# Side-chain replacements in a nanobody against a Zunongwangia phosphohydrolase

Our target was a metal-dependent phosphohydrolase from Zunongwangia, or possibly one domain of it.

Target sequence: MLIDEVKSYCEELLSSQSCKEMSFHNLEHTRDVVANIKTIGKSMGLSASFMEPVIIAGWFHDTGFLKSYKEHEKYSAVFAYQFLSAKDWPIEKIKIVTNCIQSTHMPQEPCCLEAEVLCDADIFHLGTSKFIGRNQLLRKEWEEKLRQQYGEESWLRLNIQFLSQQHFFTHYGRTILAQGKCQNINFLKNKLIKITKSASAKMKSNCA

Starting nanobody, numbered sequentially rather than by an antibody scheme: EVQLVESGGGLVQAGGSLRLSCVASGILSDDNAMAWYRQPPGNERDWVATIFEELISYADSVKGRFTVSRDNAKNTLYLQMNSLEPEDTATYYCWDFFEDIWGQGTLVTVSS

However plausible they may seem, all the structures and binding effects here were computed, not measured.

## Phe98Leu

We began in the binder's CDR3. Against the starting design, our first incumbent, Phe98Leu was predicted to leave a far poorer binder. The phenylalanine ring had rested against Lys74 and Gln102 of the target, whereas leucine only grazed Gln102. Leucine kept the hydrophobic character, so the likely problem was shape: it lacked the reach and the flat face of the ring.

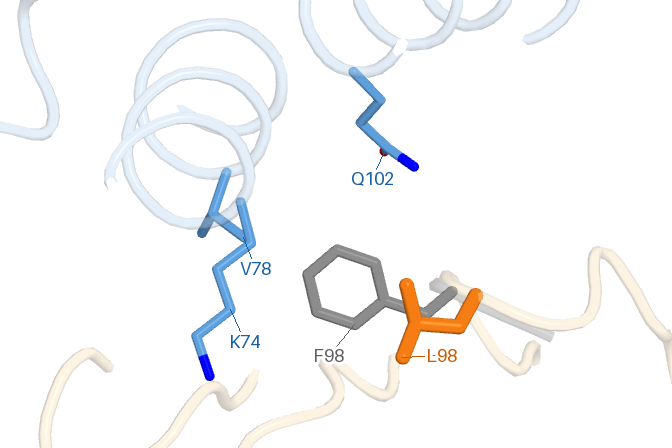
Phe98Leu beside target Lys74, Val78 and Gln102, with the old side chain in gray, the new one in orange and the target's residues in blue. In every panel, a dashed line is a polar contact in that particular model; the text goes by what most predictions agree on, which may be fewer bonds.

## Phe98Val

The next mutant put valine at the same position, Phe98Val, and predicted binding was again greatly diminished. Valine is shorter still and branches close to the backbone. It held no lasting contact with the target, so the space between the binder and target Lys74 and Gln102 was presumably left unfilled.

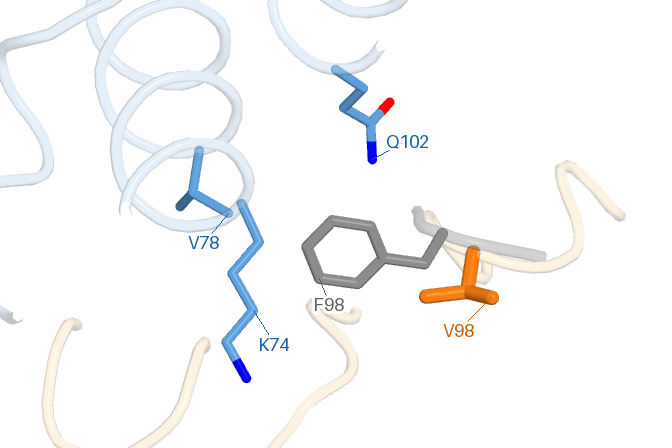
Phe98Val with target Lys74, Val78 and Gln102.

## Asp31Glu

Moving to CDR1, Asp31Glu left what was modelled as a roughly equally good binder. Aspartate had only brushed the target's Lys74, and glutamate did the same. The replacement kept the negative charge and added a methylene, but the extra length bought no firmer contact. We kept the incumbent.

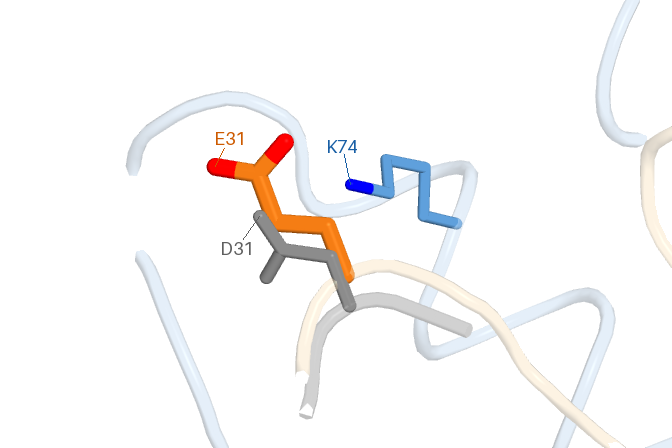
Asp31Glu and target Lys74.

## Glu54Tyr

Following Glu54Tyr, in CDR2, the complex was predicted to be much less stable. The binder's glutamate had formed a salt bridge with target Lys67, and tyrosine made only glancing contact with that lysine. A neutral ring cannot supply the countercharge, which suggested that this position was valuable for its acid group.

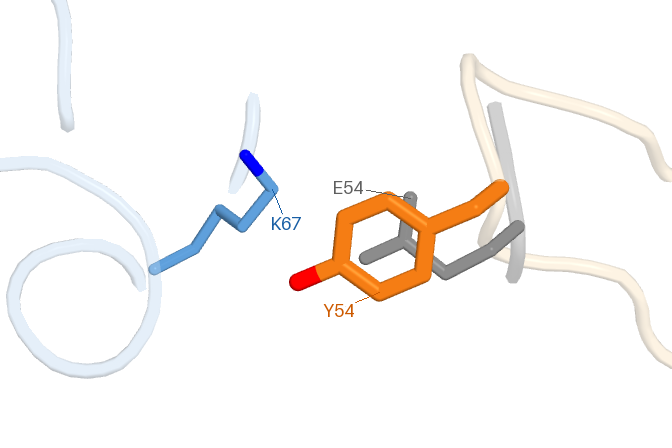
Glu54Tyr and target Lys67.

## Phe97Val

Back in CDR3, Phe97Val was expected to give a poorer binder than the incumbent. The phenylalanine had lain across a helical surface of the target, meeting Ala77, Val78, Tyr81 and Thr98. Valine reached only Tyr81. A small hydrophobic side chain apparently could not cover a patch this broad.

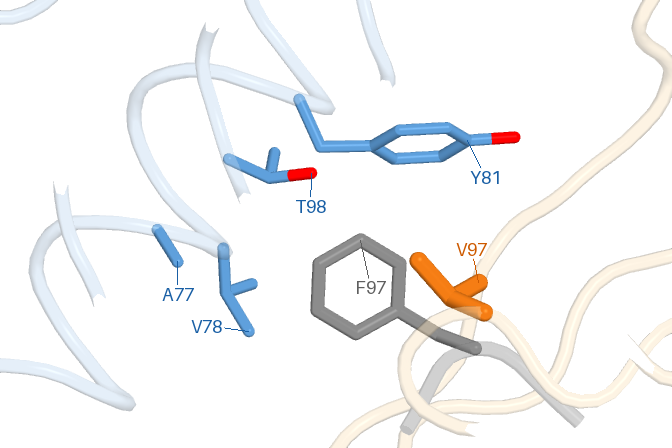
Phe97Val among target Ala77, Val78, Tyr81 and Thr98.

## Asp100Tyr

With the CDR3 mutant Asp100Tyr, computed binding was diminished. Aspartate had both leaned against the target's Lys95 and formed a salt bridge with it. Tyrosine still lay against the lysine, but the ion pair was gone. As at binder position 54, a ring seemed a poor substitute for an acid facing a lysine.

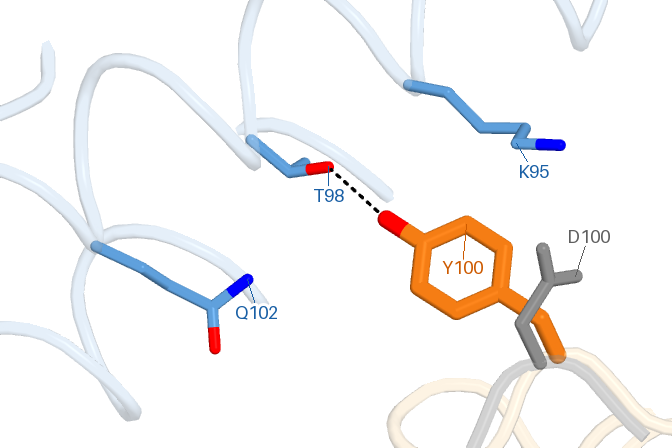
Asp100Tyr with target Lys95, Thr98 and Gln102.

## Phe98Tyr

Phe98Tyr left a weaker binder in the prediction, though the loss was smaller than with leucine or valine. This CDR3 tyrosine stayed against target Lys74, hydrogen-bonded to its backbone and also met Val78, but it gave up the contact with Gln102.

So a new hydrogen bond did not guarantee a gain. Keeping the ring probably limited the damage, while accommodating the hydroxyl may have shifted it from its preferred seat.

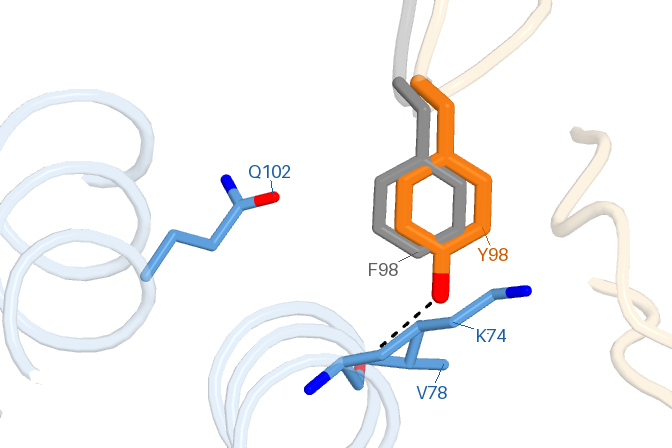
Phe98Tyr with target Lys74, Val78 and Gln102.

## Asp31Trp

After Asp31Trp in CDR1, the modelled complex was less stable. Aspartate's light touch on target Lys74 disappeared, and the tryptophan found no consistent partner. The binder's neighbouring Asp30 picked up a salt bridge with Lys74, but that did not rescue the mutant.

Since glutamate had been tolerated here, the lost charge or the added bulk may have been responsible, although such marginal contacts could not settle the matter.

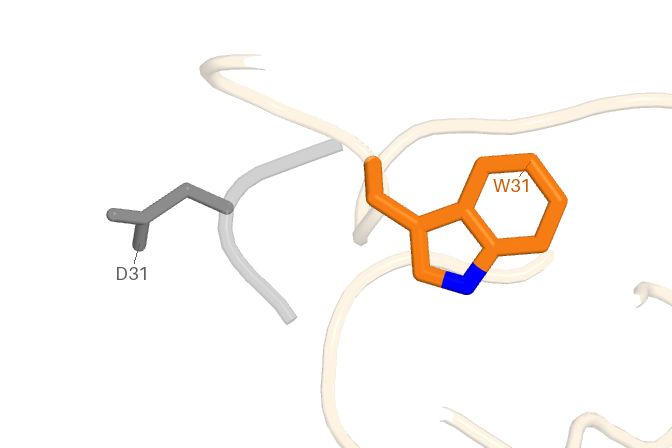
Asp31Trp, with the old binder laid onto the new pose and no target residue close enough to be drawn.

## Ser57His

Compared with the incumbent, the CDR2 replacement Ser57His was predicted to make a poorer binder. Serine sat against the target's Gln82, and so did histidine, so the contacts did not explain the loss. The larger ring may simply have fitted less comfortably there.

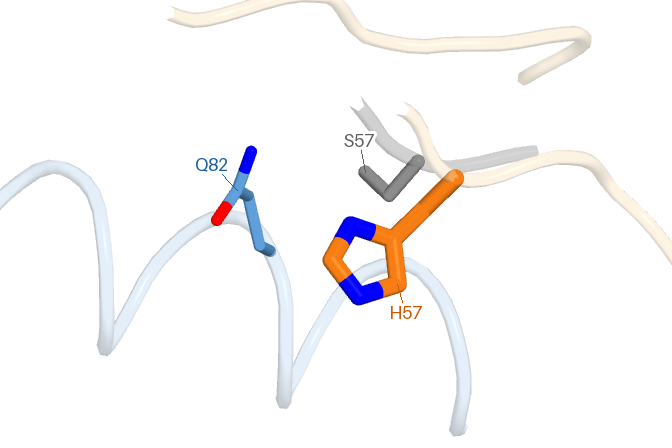
Ser57His and target Gln82.

## Trp95Met

In the mutant Trp95Met, at the base of CDR3, predicted binding was enhanced. Tryptophan had pressed against target Tyr81, Ile91 and Lys95, while methionine kept only Ile91.

The neighbours rearranged as well. The binder's Phe97 gained target Lys95 and let go of Ala77, which binder Phe98 took up. Framework Tyr37 lost its nonpolar contact with target Tyr81. One reading is that replacing the bulky, rigid indole let the CDR3 phenylalanines settle better, even though position 95 itself touched less. This mutant became the incumbent.

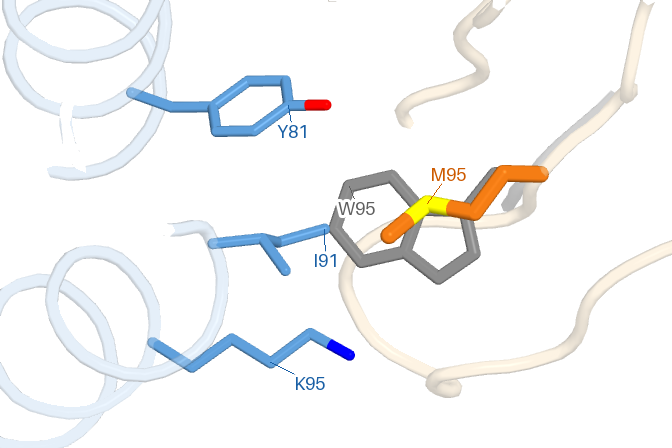
Trp95Met with target Tyr81, Ile91 and Lys95.

## Glu54Asp

Added to that design, Glu54Asp in CDR2 gave what was computed to be a stronger binder. Both acids formed a salt bridge with target Lys67, so the contacts alone did not account for the gain. Aspartate is shorter and has less conformational freedom to lose, which may have made the bridge less costly to form.

Together with the tyrosine mutant, this pointed to a need for negative charge, preferably on a short side chain. We carried Asp54 forward alongside Met95.

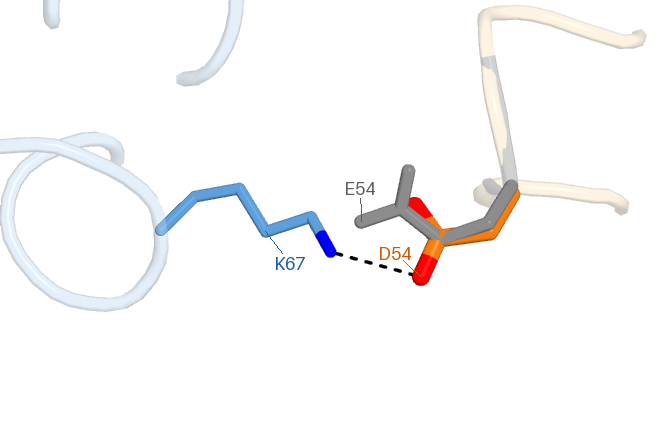
Glu54Asp and target Lys67.

## Leu55Glu

Next door in CDR2, Leu55Glu made the predicted complex far less stable than the incumbent's. Leucine had nestled against target Lys67, Val78 and Phe79, with its backbone hydrogen-bonded to Gln82. Glutamate traded all of that for a salt bridge with Lys67. Elsewhere, binder Phe98 gained contact with target Lys74, and binder Asp100 lost its close fit against Lys95.

A nearby lysine was evidently not reason enough to add an acid. The site was largely hydrophobic, and Asp54 already offered Lys67 a partner.

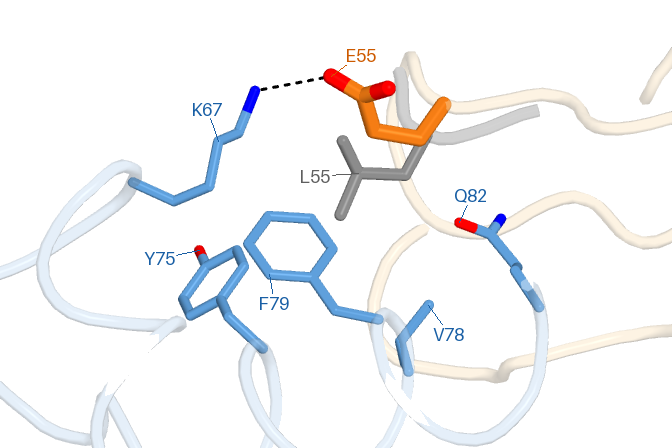
Leu55Glu among target Lys67, Tyr75, Val78, Phe79 and Gln82.

## Glu53Tyr

Against the incumbent, Glu53Tyr, also in CDR2, was predicted to leave a better binder. Glutamate had touched target Tyr75 and hydrogen-bonded to it. Tyrosine kept the contact without the hydrogen bond, plausibly because an aromatic neighbour offered Tyr75 a broader, less polar surface.

Around it, binder Leu55 also reached Tyr75, and binder Asp31 closed on target Lys74 and made a hydrogen bond involving the backbone. Binder Asp100 lost its close fit against target Lys95. Tyr53 joined Asp54 and Met95 in the new incumbent.

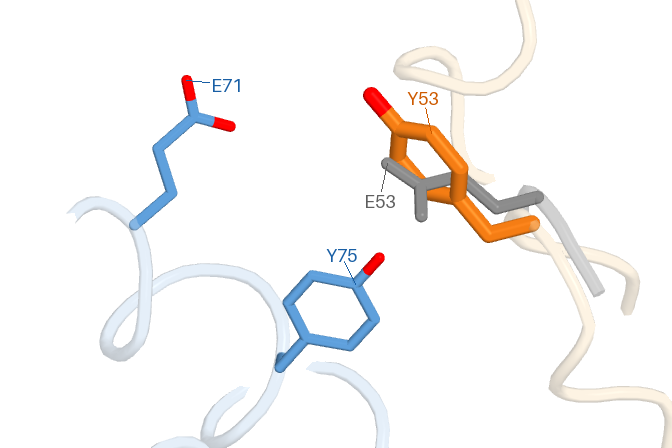
Glu53Tyr with target Glu71 and Tyr75.

## Phe97Pro

For the CDR3 mutant Phe97Pro, modelled binding was diminished. In the incumbent, the phenylalanine spanned target Tyr81, Ile91, Lys95 and Thr98. Proline, like valine before it, retained only Tyr81.

Binder Phe98 picked up Thr98, but binder Thr50 lost target Tyr81, and binder Asp31 lost its close contact and salt bridge with Lys74. Proline's constrained backbone may have contributed, but the simplest explanation for both mutants was the missing ring.

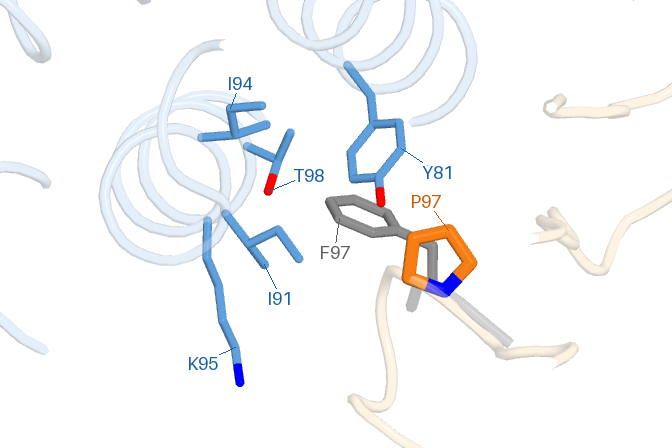
Phe97Pro among target Tyr81, Ile91, Ile94, Lys95 and Thr98.

## Met95Leu

Met95Leu left a binder predicted to be about as good as the incumbent. By this stage, the methionine at the base of CDR3 only skimmed target Tyr81 and Ile91, and leucine did likewise. That fitted the idea that the earlier gain came from removing tryptophan's bulk, with nothing special owed to methionine's sulfur. Met95 stayed.

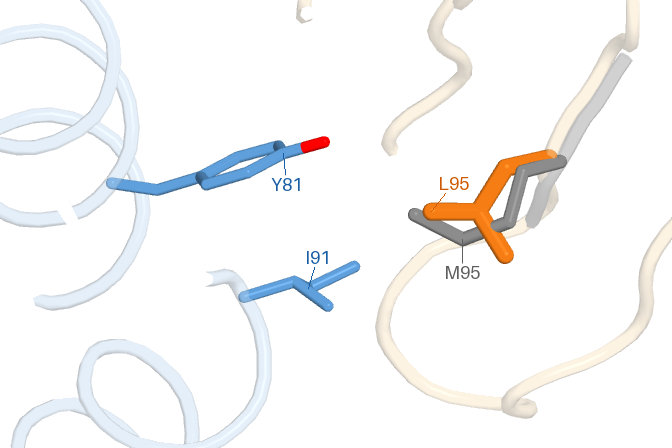
Met95Leu with target Tyr81 and Ile91.

## Tyr53Pro

Following Tyr53Pro in CDR2, the complex was expected to be much less stable. Tyrosine's contact with target Tyr75 vanished, and proline made no persistent contact in its place. Binder Asp31 also lost its backbone hydrogen bond with target Lys74.

Both glutamate and tyrosine had been long enough to reach Tyr75. Proline probably fell short, and it may also have distorted the loop.

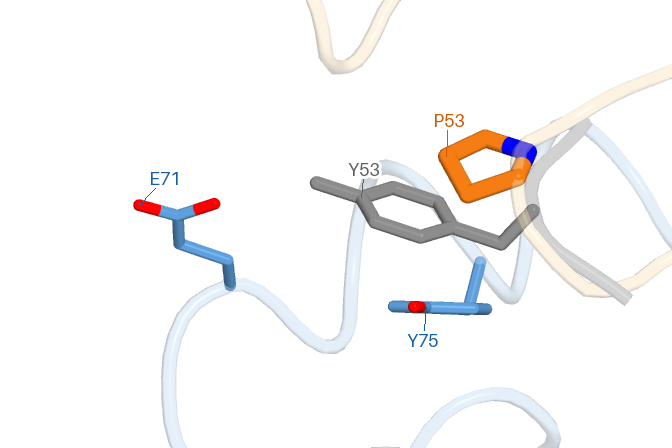
Tyr53Pro with target Glu71 and Tyr75.

## Phe98Asp

Relative to the incumbent, Phe98Asp in CDR3 was predicted to leave a far poorer binder. The phenylalanine was by then seated against target Lys74, Ala77, Val78 and Gln102. The mutant could not be placed reliably on the target, so we could assign no contacts to the aspartate. Presumably a short, charged side chain was ill suited to this partly hydrophobic site, despite the nearby lysine.

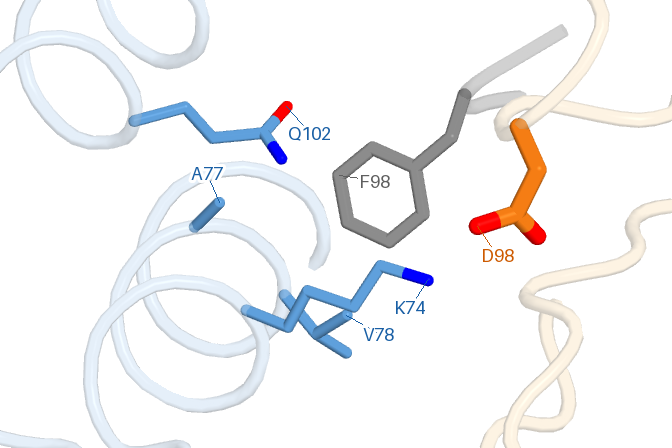
Phe98Asp, laid onto the earlier design's pose, with target Lys74, Ala77, Val78 and Gln102.

## The resulting design and the target's preferences

The best design overall carried Glu53Tyr, Glu54Asp and Trp95Met. It was predicted to bind far better than the starting nanobody, and its interface was modelled with confidence.

Final sequence: EVQLVESGGGLVQAGGSLRLSCVASGILSDDNAMAWYRQPPGNERDWVATIFYDLISYADSVKGRFTVSRDNAKNTLYLQMNSLEPEDTATYYCMDFFEDIWGQGTLVTVSS

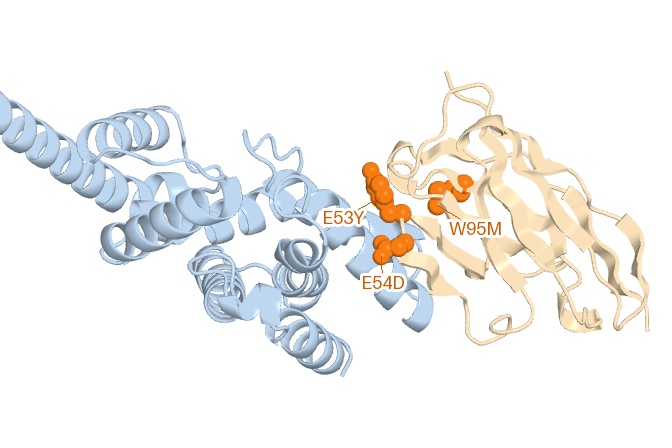
The whole final complex, with the target in pale blue, the binder in pale orange and the side chains that differ from the start as orange spheres.

So what did this mostly helical site want from a binder? In CDR3, the predictions favored phenylalanine at both 97 and 98. Phe97 covered target Tyr81, Ile91, Lys95 and Thr98, while Phe98 covered Lys74, Ala77, Val78 and Gln102. At binder position 95, they preferred a medium-sized hydrophobic residue, methionine or leucine, to tryptophan.

In CDR2, they favored tyrosine at 53 against target Tyr75, leucine at 55 against Val78 and Phe79, and serine over histidine at 57 beside Gln82. Acids were favored where they paired with target lysines: Asp54 with Lys67, Asp100 with Lys95 and, less decisively, Asp31 with Lys74.

Other binder residues contributed contacts but were never varied. Phe52 met target Lys74, Tyr75 and Val78, while Ala35, Tyr37 and Thr50 gathered around Tyr81. In the framework, Trp47 lay against target Ser85 and Ala86, and Trp102 against Ile91.

The predictions argued against shrinking either CDR3 phenylalanine or adding a hydroxyl to Phe98, against proline at 53 or 97, and against trading the acids at 31, 54 or 100 for aromatic rings. They also disfavored acids at the hydrophobic positions 55 and 98, even with a target lysine close by.